# Reworking an antibody Fv against a bacterial transposase

The target is a transposase from *Limosilactobacillus fermentum*, possibly only one domain of it; transposases move DNA segments within genomes. The binder is an antibody Fv, a paired VH and VL. The structures and the effects on binding given here are all computed, plausible but never measured.

Target: RFHIVSMLTQAFNQVRVAVMKQFDPNTREYRALKNSWRLYLLKSTSLNYTKEYYDRHLRQKVTMAERVGIGLDLDPQLAAGYELLQGAMTAL

Starting design: VH: EVQLQQSGAELVRPGALVKLSCKASGFTFGIHAIHWVKQRPEQGLEWIGRIIPAVGRTIYDPKFQGKASITADTSSNTAYLQLSSLTSEDTAVYYCARVRFLLGPGTLDYWGQGTSVTVSS VL: DIQMTQSPASLSVSVGETVTITCRASENIDDYLAWYQQKQGKSPQLLVYAASNLADGVPSRFSGSGSGTQYSLKINSLQSEDFGNYYCQHGYSSSPLTFGGGTKLEIK

In silico complex, binder last:
């Protein structure tokens, strides 16, 4: 159980870095995957869905949940990996 | 690919209740708000409200308080719009939509095909 | 509660003409403004986001401009496929969202 979460976290981060490297470092897409990457590792129910802040790397107003959603929209395998990780973390 | 597949057309009587569905695929359903938009014949677009499926949190336009009820089922990746006490004013096409956050907050880039509801007297 | 006033309500114009549609917000929306095109019987499609950025696949004859409370959509050298309805929409906060009243663009 705890072993599976560690495996899925590692696999997720490998996909995130691989997808990130397909973007120019001067793009918002790259920064979405590089900066604040630990947000992707939180349980989705722990994200804030209402409090907005200005994200200087993306140059736009977001909530914590939206910030995660931006990165997950960039690649379907990354989004699928997130779902697997969420499932494992919830099934404790 | 992000997809929002809506349920089929409804023909209903005044005073009845209808529940429309919007099945999502190609994205992380729980963290993305699902929005509902109404369009009466020959009329503009009206935002009804939205739900955040992971936490079940809803917001409605005040005009739709008491008329609309938005729910979601994360096990089936489906959002629902329930309309109660139907009148001819509820005859419309109803869209579900999702924000593409990289394009900015509130930018609805993904739309379902729409569900036609006809309230016959 | 932010209101969107869109004008004109309708236009009858010929292919090749240039059209400008305007949208006024009741308060500053910091360029969080989108434009949509809707063909008869179809879902709305995003044209412009963040006031001035063209969505993918949108022809360069479309352009958005404005800031603060005043925004415009311009269509240069109008084509036959451009006829339909146009809507502005603010997303200043993630919700509520508000649409303009719409503009019906018809062939003269």
């Amino acid at each position: 159980r705890f072993h599976i979460v560690s495996m899925l976290t590692q696999a997720f981060n490998q996909v995130r870095v691989a997808v990130m490297k397909q973007f120019d470092p001067n793009t918002r897409e790259y920064r979405a995957l590089k900066n604040s990457w630990r947000l992707y590792l939180l349980k989705s129910t722990s994200l804030n869905y209402t409090k907005e802040y200005y994200d200087r790397h993306l140059r736009q107003k977001v909530t914590m949940a939206e910030r995660v959603g931006i990165g997950l929209d960039l690649d379907p395998q990354l989004a699928a990996g997130y779902e697997l990780l969420q499932g494992a973390m919830t099934a404790l | 690919e992000v997809q929002l597949q809506q349920s089929g057309a409804e023909l209903v009587r005044p005073g009845a209740l209808v529940k429309l569905s919007c099945k999502a695929s190609g994205f992380t359903f729980g963290i993305h708000a699902i929005h509902w938009v109404k369009q009466r014949p020959e009329q503009g677009l009206e935002w009804i409200g939205r739900i955040i499926p992971a936490v079940g949190r809803t917001i409605y336009d005040p005009k739709f308080q008491g008329k609309a009820s938005i729910t979601a089922d994360t096990s089936s990746n489906t959002a629902y719009l329930q309309l109660s006490s139907l009148t001819s004013e509820d005859t419309a096409v109803y869209y579900c939509a999702r924000v593409r956050f990289l394009l900015g907050p509130g930018t609805l880039d993904y739309w379902g095909q729409g569900t036609s509801v006809t309230v016959s007297s | 509660d932010i209101q969107m006033t869109q004008s004109p309500a309708s236009l009858s114009v010929s292919v090749g003409e240039t059209v400008t549609i305007t949208c006024r917000a009741s308060e500053n929306i910091d360029d969080y403004l989108a434009w949509y095109q809707q063909k008869q019987g179809k879902s709305p499609q995003l044209l412009v986001y963040a006031a001035s950025n063209l969505a993918d696949g949108v022809p360069s004859r479309f352009s958005g401009s404005g800031s603060g409370t005043q925004y415009s959509l311009k269509i240069n050298s109008l084509q036959s496929e451009d006829f339909g309805n146009y809507y502005c929409q603010h997303g200043y906060s993630s919700s509520p969202l508000t649409f303009g009243g719409g503009t019906k663009l018809e062939i003269k």

Numbering runs sequentially along each chain, so it won't match the usual antibody schemes.

In the starting model, VH does most of the work. In CDR-H1, Thr28 and Ile31 lie against target Leu72, Tyr82, Tyr49 and Val68, and His32 sits on Gly69. In CDR-H2, Ile52 and Val55 pack on Tyr49. In CDR-H3, Arg98 forms a salt bridge with Asp73, while Phe101 and Leu102 cover Glu66, Gly69, Ile70, Arg28 and Glu29 and bond through their backbones to Gln60 and Arg28. VL adds Tyr32 on Lys61, and backbone hydrogen bonds from Tyr92 to Lys61 and Ser94 to Glu52. This design is the first reference.

## 1. VL Tyr32→His

When VL Tyr32→His is applied, contact with the target is predicted to weaken. Tyr32, in CDR-L1, packs on target Lys61; His32 holds no steady contact. In VH, the Phe101 backbone bond moves from Gln60 to Asp73, and Leu102 leaves Arg28 and Glu29. The smaller ring probably covers Lys61 less well. The reference stands.

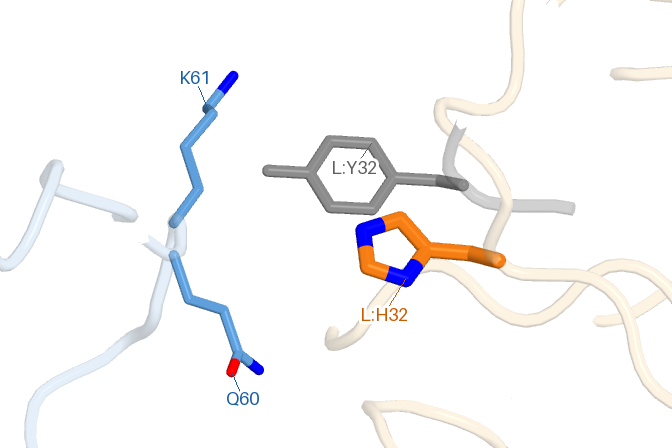
VL Tyr32→His beside target Gln60 and Lys61, with the old side chain in gray, the new one in orange and the target in blue. Throughout, dashed lines are the polar contacts of just the one model drawn; the text follows the consensus of the predictions, so the two can differ.

## 2. VH Gly104→Pro

The VH Gly104→Pro mutant, set against the reference, is predicted to bind far worse. Gly104, in CDR-H3, only brushes target Gln60, and the model can't place Pro104 reliably. Proline is bulkier than glycine, which may not suit this tight stretch of loop. The reference is kept.

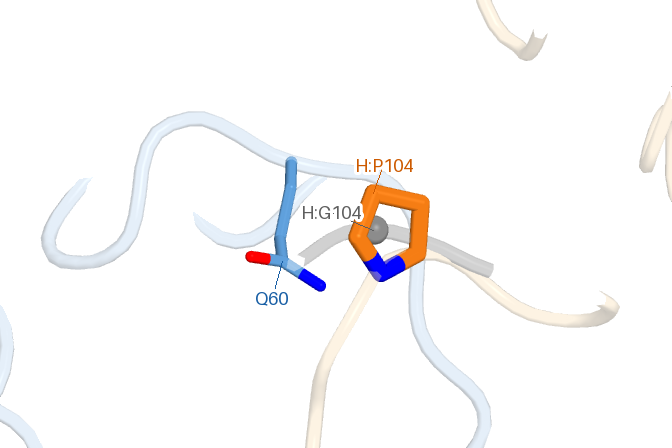
VH Gly104→Pro near target Gln60, with the mutant laid onto the earlier design's pose.

## 3. VH Arg100→Tyr

VH Arg100→Tyr likely disfavors complex formation, according to the model. Arg100, in CDR-H3, sits at the edge of target Asp73; Tyr100 packs on it, and VH His32 and VL Ser93 gain contacts with Asp73 and Glu66. More contact, then, but a weaker prediction. Losing a positive charge beside an acidic residue may be the cost. The reference doesn't change.

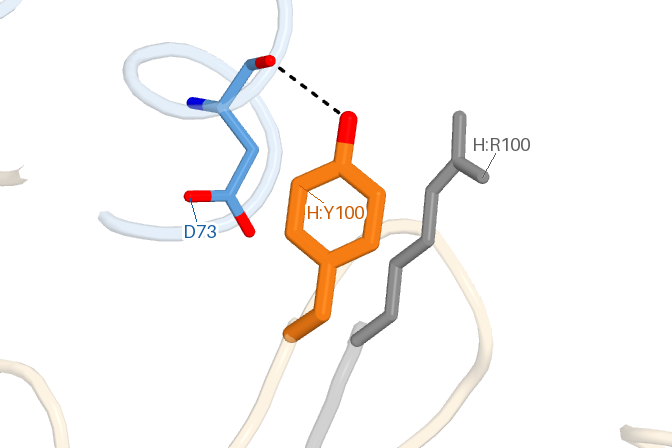
VH Arg100→Tyr beside target Asp73.

## 4. VH Ile31→Phe

Carrying VH Ile31→Phe, the binder is predicted to be severely impaired relative to the reference. Ile31, in CDR-H1, packs between target Tyr49 and Val68. Phe31 has no reliable modelled position, perhaps because its larger ring doesn't fit the space isoleucine fills. Ile31 stays.

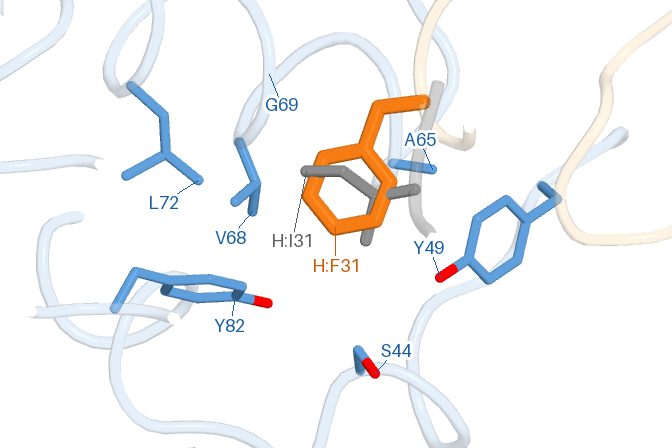
VH Ile31→Phe among target Ser44, Tyr49, Ala65, Val68, Gly69, Leu72 and Tyr82.

## 5. VH Arg57→Asn

What VH Arg57→Asn does, basically, is boost predicted binding, and by a large margin. Arg57, in CDR-H2, lies loosely near target Tyr49 and Thr50, and Asn57 makes no steady contact at all. The long, charged arginine may have been poorly matched to these uncharged neighbours, but the contacts alone don't account for so large a gain. Asn57 is carried forward in the new reference.

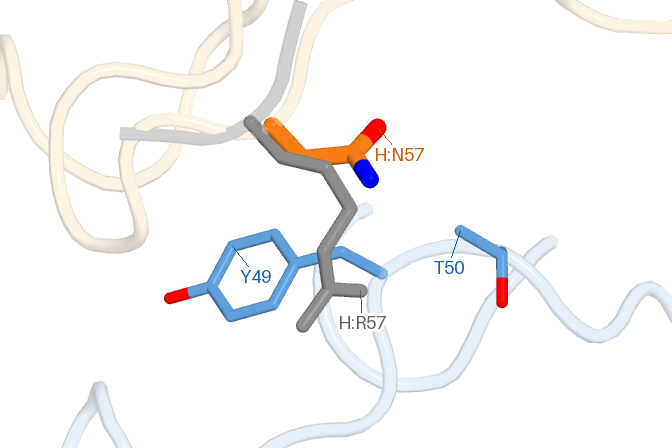
VH Arg57→Asn near target Tyr49 and Thr50.

## 6. VH Leu103→Thr

When VH Leu103→Thr is applied, contact with the target is expected to weaken. Either residue, in CDR-H3, only grazes target Gln60. The recorded loss is elsewhere: VL Ser94 gives up a hydrogen bond to Glu66. Threonine is smaller and more polar than leucine, which may suit this position less, though the contacts show no direct cause. The reference remains.

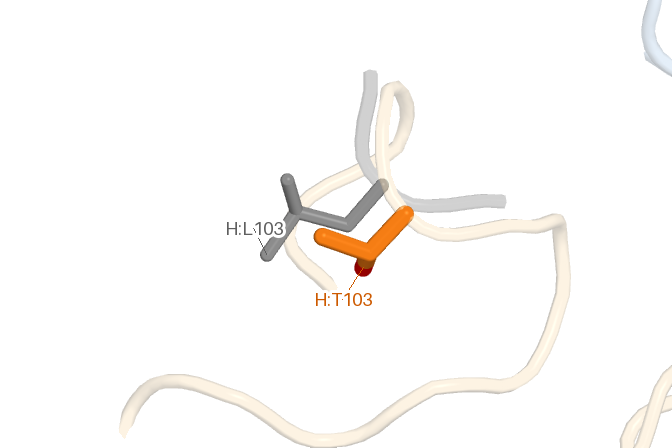
VH Leu103→Thr, with no target residue close enough to be drawn.

## 7. VH Arg98→Lys

The VH Arg98→Lys mutant, compared with the reference, is predicted to bind worse. Both side chains, in CDR-H3, form a salt bridge with target Asp73. VH His32 also gains a bond to Asp73, while VL Ser94 loses its bonds to Glu52 and Glu66. Arginine's larger charged group may simply serve better here than lysine's. Arg98 is retained.

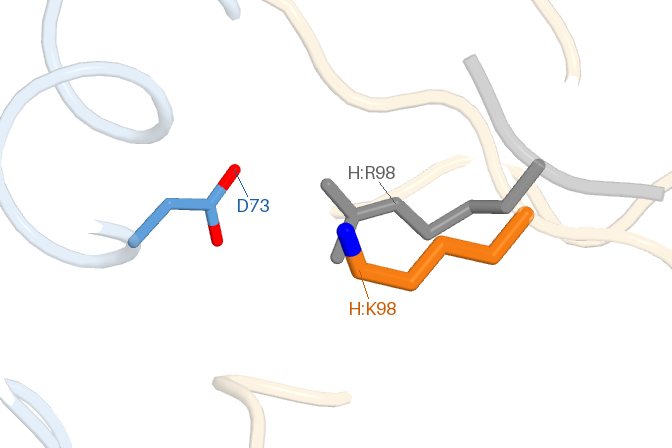
VH Arg98→Lys beside target Asp73.

## 8. VL Tyr92→Thr

VL Tyr92→Thr likely favors complex formation, the model predicts. Tyr92, in CDR-L3, bonds to target Lys61 through its backbone; Thr92 gives that up and merely skirts Glu52. Next to it, Ser93 now packs on Glu52, bonds to it through its backbone, and hydrogen-bonds to Glu66, replacing bonds that Ser94 made. The smaller threonine may let the loop settle closer. Thr92 joins Asn57 in the new reference.

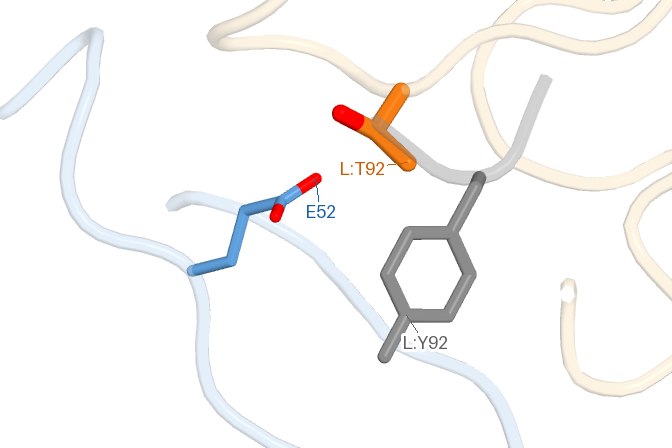
VL Tyr92→Thr near target Glu52, with the old binder laid onto the new pose.

## 9. VH Ile52→Gly

Carrying VH Ile52→Gly, the binder is predicted to be badly impaired relative to the reference. Ile52, in CDR-H2, packs on target Tyr49; Gly52 scarcely reaches it, and VH Ile31 loses its own packing there. With no side chain, glycine likely leaves the tyrosine ring uncovered. The reference holds.

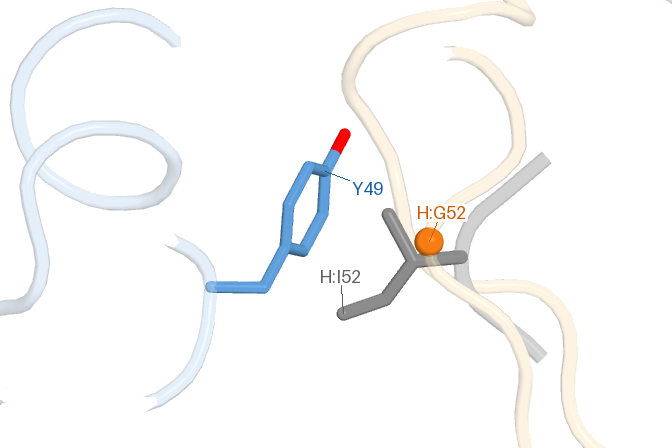
VH Ile52→Gly beside target Tyr49.

## 10. VH Leu102→Val

What VH Leu102→Val does, basically, is cut predicted binding sharply. Leu102, in CDR-H3, packs on target Arg28, Glu29 and Ile70 and bonds to Arg28 through its backbone. Val102 keeps Ile70, adds Asp73 and loses the rest. The backbone bonds of VH Phe101 to Gln60 and VL Ser93 to Glu52 also vanish. Valine is probably too short to span this patch. Leu102 stays.

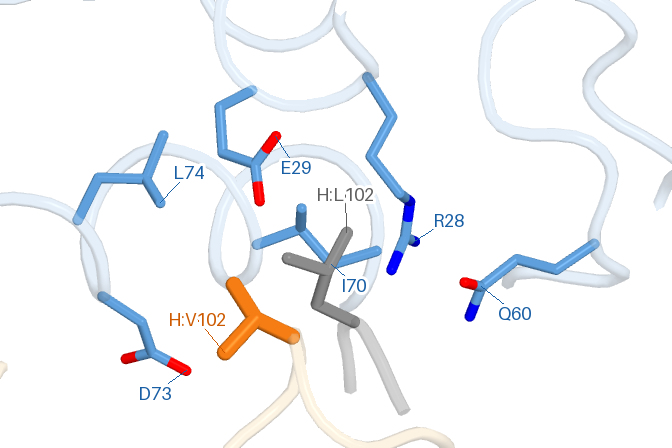
VH Leu102→Val among target Arg28, Glu29, Gln60, Ile70, Asp73 and Leu74.

## 11. VH Leu102→Phe, VL Thr92→Val and VL Ser94→Pro

When VH Leu102→Phe, VL Thr92→Val and VL Ser94→Pro are applied together, contact with the target is predicted to weaken greatly. Phe102 keeps leucine's contacts and adds Asp73 and Leu74. Val92 and Pro94 stay as marginal as the residues they replace, near Glu52 and Thr50, but VL Ser93 lets go of Glu52. That loss may contribute; which mutation is to blame can't be told. None is kept.

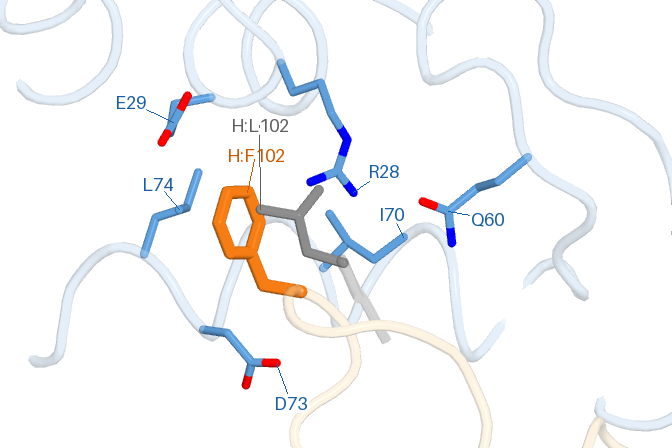
VH Leu102→Phe among target Arg28, Glu29, Gln60, Ile70, Asp73 and Leu74.

## 12. VH Pro105→Leu

The VH Pro105→Leu mutant, judged against the reference, is predicted to bind worse. Pro105, in CDR-H3, lies lightly against target Glu52, Gln60 and Lys61. Leu105 packs on Lys61, but VL Ser93 no longer packs on Glu52. The larger side chain may crowd that neighbouring contact. Pro105 is kept.

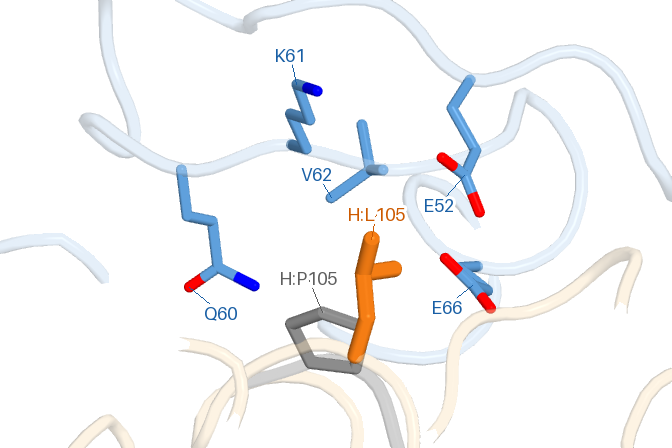
VH Pro105→Leu near target Glu52, Gln60, Lys61, Val62 and Glu66.

## 13. VH Ile52→Leu

VH Ile52→Leu likely leaves complex formation about as it was, by the model's estimate. Leu52 packs on target Tyr49 just as Ile52 does. Around it, VH Ile31 shifts from Tyr49 and Val68 to Tyr82, and Ala54 settles on Tyr49. The two side chains are similar in size and equally greasy, which fits the result. The reference keeps Ile52.

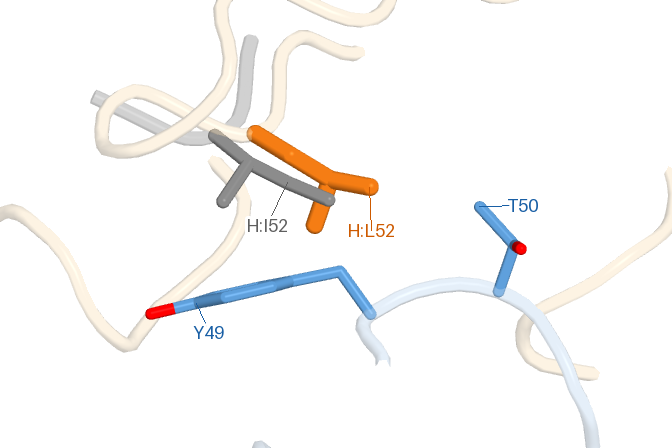
VH Ile52→Leu near target Tyr49 and Thr50.

## 14. VH Val55→Arg

Carrying VH Val55→Arg, the binder is predicted to be impaired relative to the reference. Val55, in CDR-H2, packs on target Tyr49. Arg55 does too, and its side chain hydrogen-bonds to the backbone of Leu47, while VL Ser94 gains a bond to Glu52. The contacts don't explain the loss; a bulky charge may be a poor trade for a compact hydrophobic group. Val55 stays.

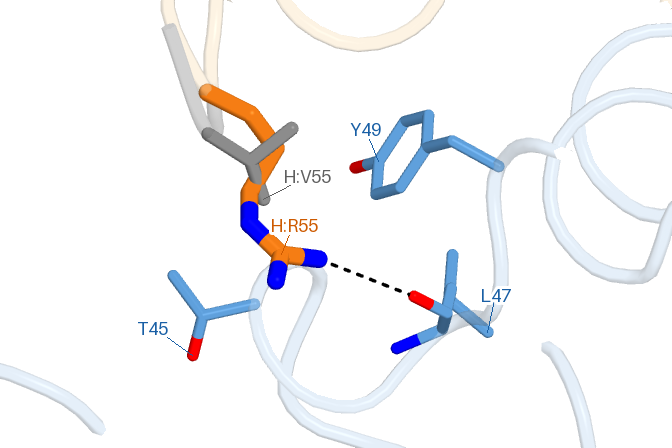
VH Val55→Arg near target Thr45, Leu47 and Tyr49.

## 15. VH Ala54→Glu, VH Phe101→Asp and VH Asp109→Gly

What VH Ala54→Glu, Phe101→Asp and Asp109→Gly do together, basically, is improve predicted binding. In CDR-H2, Ala54 only skims target Ser44, Thr45 and Tyr49; Glu54 packs on all three and hydrogen-bonds to Ser44. In CDR-H3, Asp101 keeps the backbone bond to Gln60 and the packing on Glu66 and Ile70, but loses Gly69 and brings a like charge near Glu66 and Asp73. Residue 109 has no steady contact either way. Glu54's new contacts may help, but the gain belongs to the trio. All three enter the new reference.

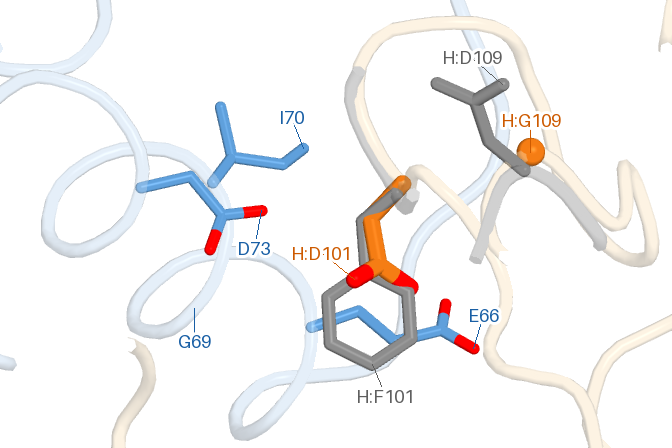
VH Phe101→Asp and Asp109→Gly near target Glu66, Gly69, Ile70 and Asp73.

## 16. VH Thr28→Ile, VH Arg98→Gly and VH Leu102→Phe

When VH Thr28→Ile, Arg98→Gly and Leu102→Phe are applied together, contact with the target is predicted to weaken greatly. Ile28 still packs on target Leu72, Tyr82 and Glu83 but loses threonine's hydrogen bond to Glu83. Gly98 has no charge to pair with Asp73, so the salt bridge goes. Phe102 keeps leucine's contacts. The missing salt bridge is a likely factor, though the mutations aren't separated. The reference is unchanged.

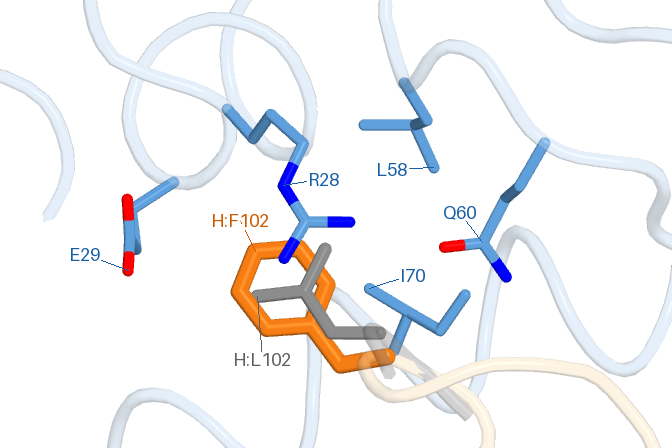
VH Leu102→Phe among target Arg28, Glu29, Leu58, Gln60 and Ile70.

## 17. VH Glu54→Thr

The VH Glu54→Thr mutant, weighed against the reference, is predicted to bind about equally well. Thr54 still packs on target Ser44 and Thr45 but drops the hydrogen bond to Ser44 and the packing on Tyr49. The shorter side chain reaches less, yet this seems to cost little. Glu54 stays in the reference.

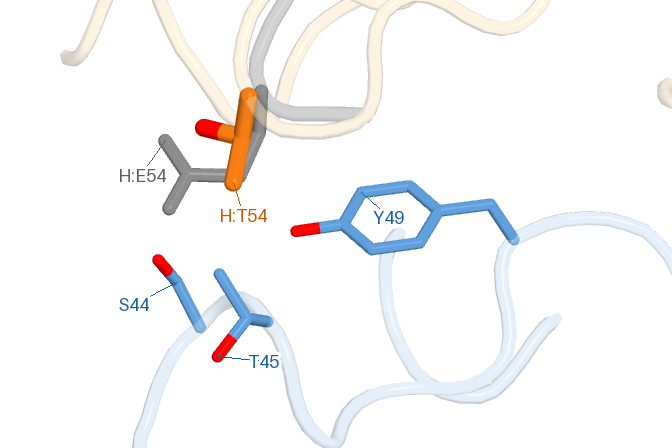
VH Glu54→Thr near target Ser44, Thr45 and Tyr49.

## The final design

The best design is the mutant from trial 15, carrying VH Ala54→Glu, Arg57→Asn, Phe101→Asp and Asp109→Gly with VL Tyr92→Thr. It is predicted to bind far better than the starting design.

Final design: VH: EVQLQQSGAELVRPGALVKLSCKASGFTFGIHAIHWVKQRPEQGLEWIGRIIPEVGNTIYDPKFQGKASITADTSSNTAYLQLSSLTSEDTAVYYCARVRDLLGPGTLGYWGQGTSVTVSS VL: DIQMTQSPASLSVSVGETVTITCRASENIDDYLAWYQQKQGKSPQLLVYAASNLADGVPSRFSGSGSGTQYSLKINSLQSEDFGNYYCQHGTSSSPLTFGGGTKLEIK

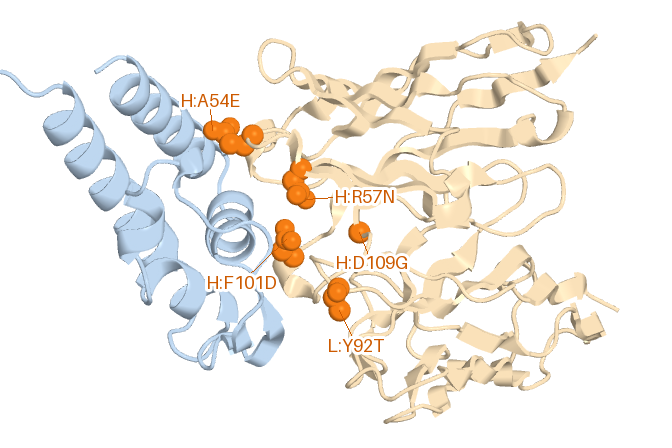
The whole final complex, with the target in pale blue, the binder in pale orange and the side chains that differ from the start as orange spheres.

## What this target wants from a binder

The predictions favor a compact hydrophobic surface over target Tyr49 and Val68. VH Ile31 should stay isoleucine rather than phenylalanine. Position 52 accepts isoleucine or leucine but not glycine, and position 55 prefers valine to arginine.

In CDR-H3, the predictions favor arginine at 98, facing Asp73: lysine does worse even with its salt bridge intact, and glycine appears only in a poor combination. Arginine also beats tyrosine at 100. Leucine suits 102, across Arg28, Glu29 and Ile70; valine falls well short, while phenylalanine fails only in company, so its own effect is open. Gly104 and Pro105 are best left alone, as is Leu103, with less obvious reason.

On VL, tyrosine at 32 covers Lys61 better than histidine, and a small threonine at 92 is favored over tyrosine, with Ser93 meeting Glu52 and Glu66.

Some positions are looser or unsettled. Asparagine is strongly favored over arginine at VH 57 despite making no steady contact. Glutamate and threonine are about equal at 54, so the hydrogen bond to Ser44 looks dispensable, and the separate merits of Asp101 and Gly109 remain unknown. The broader caution is that an added contact is no guarantee: Tyr100, Leu105 and Arg55 each gain one and are still predicted to bind worse.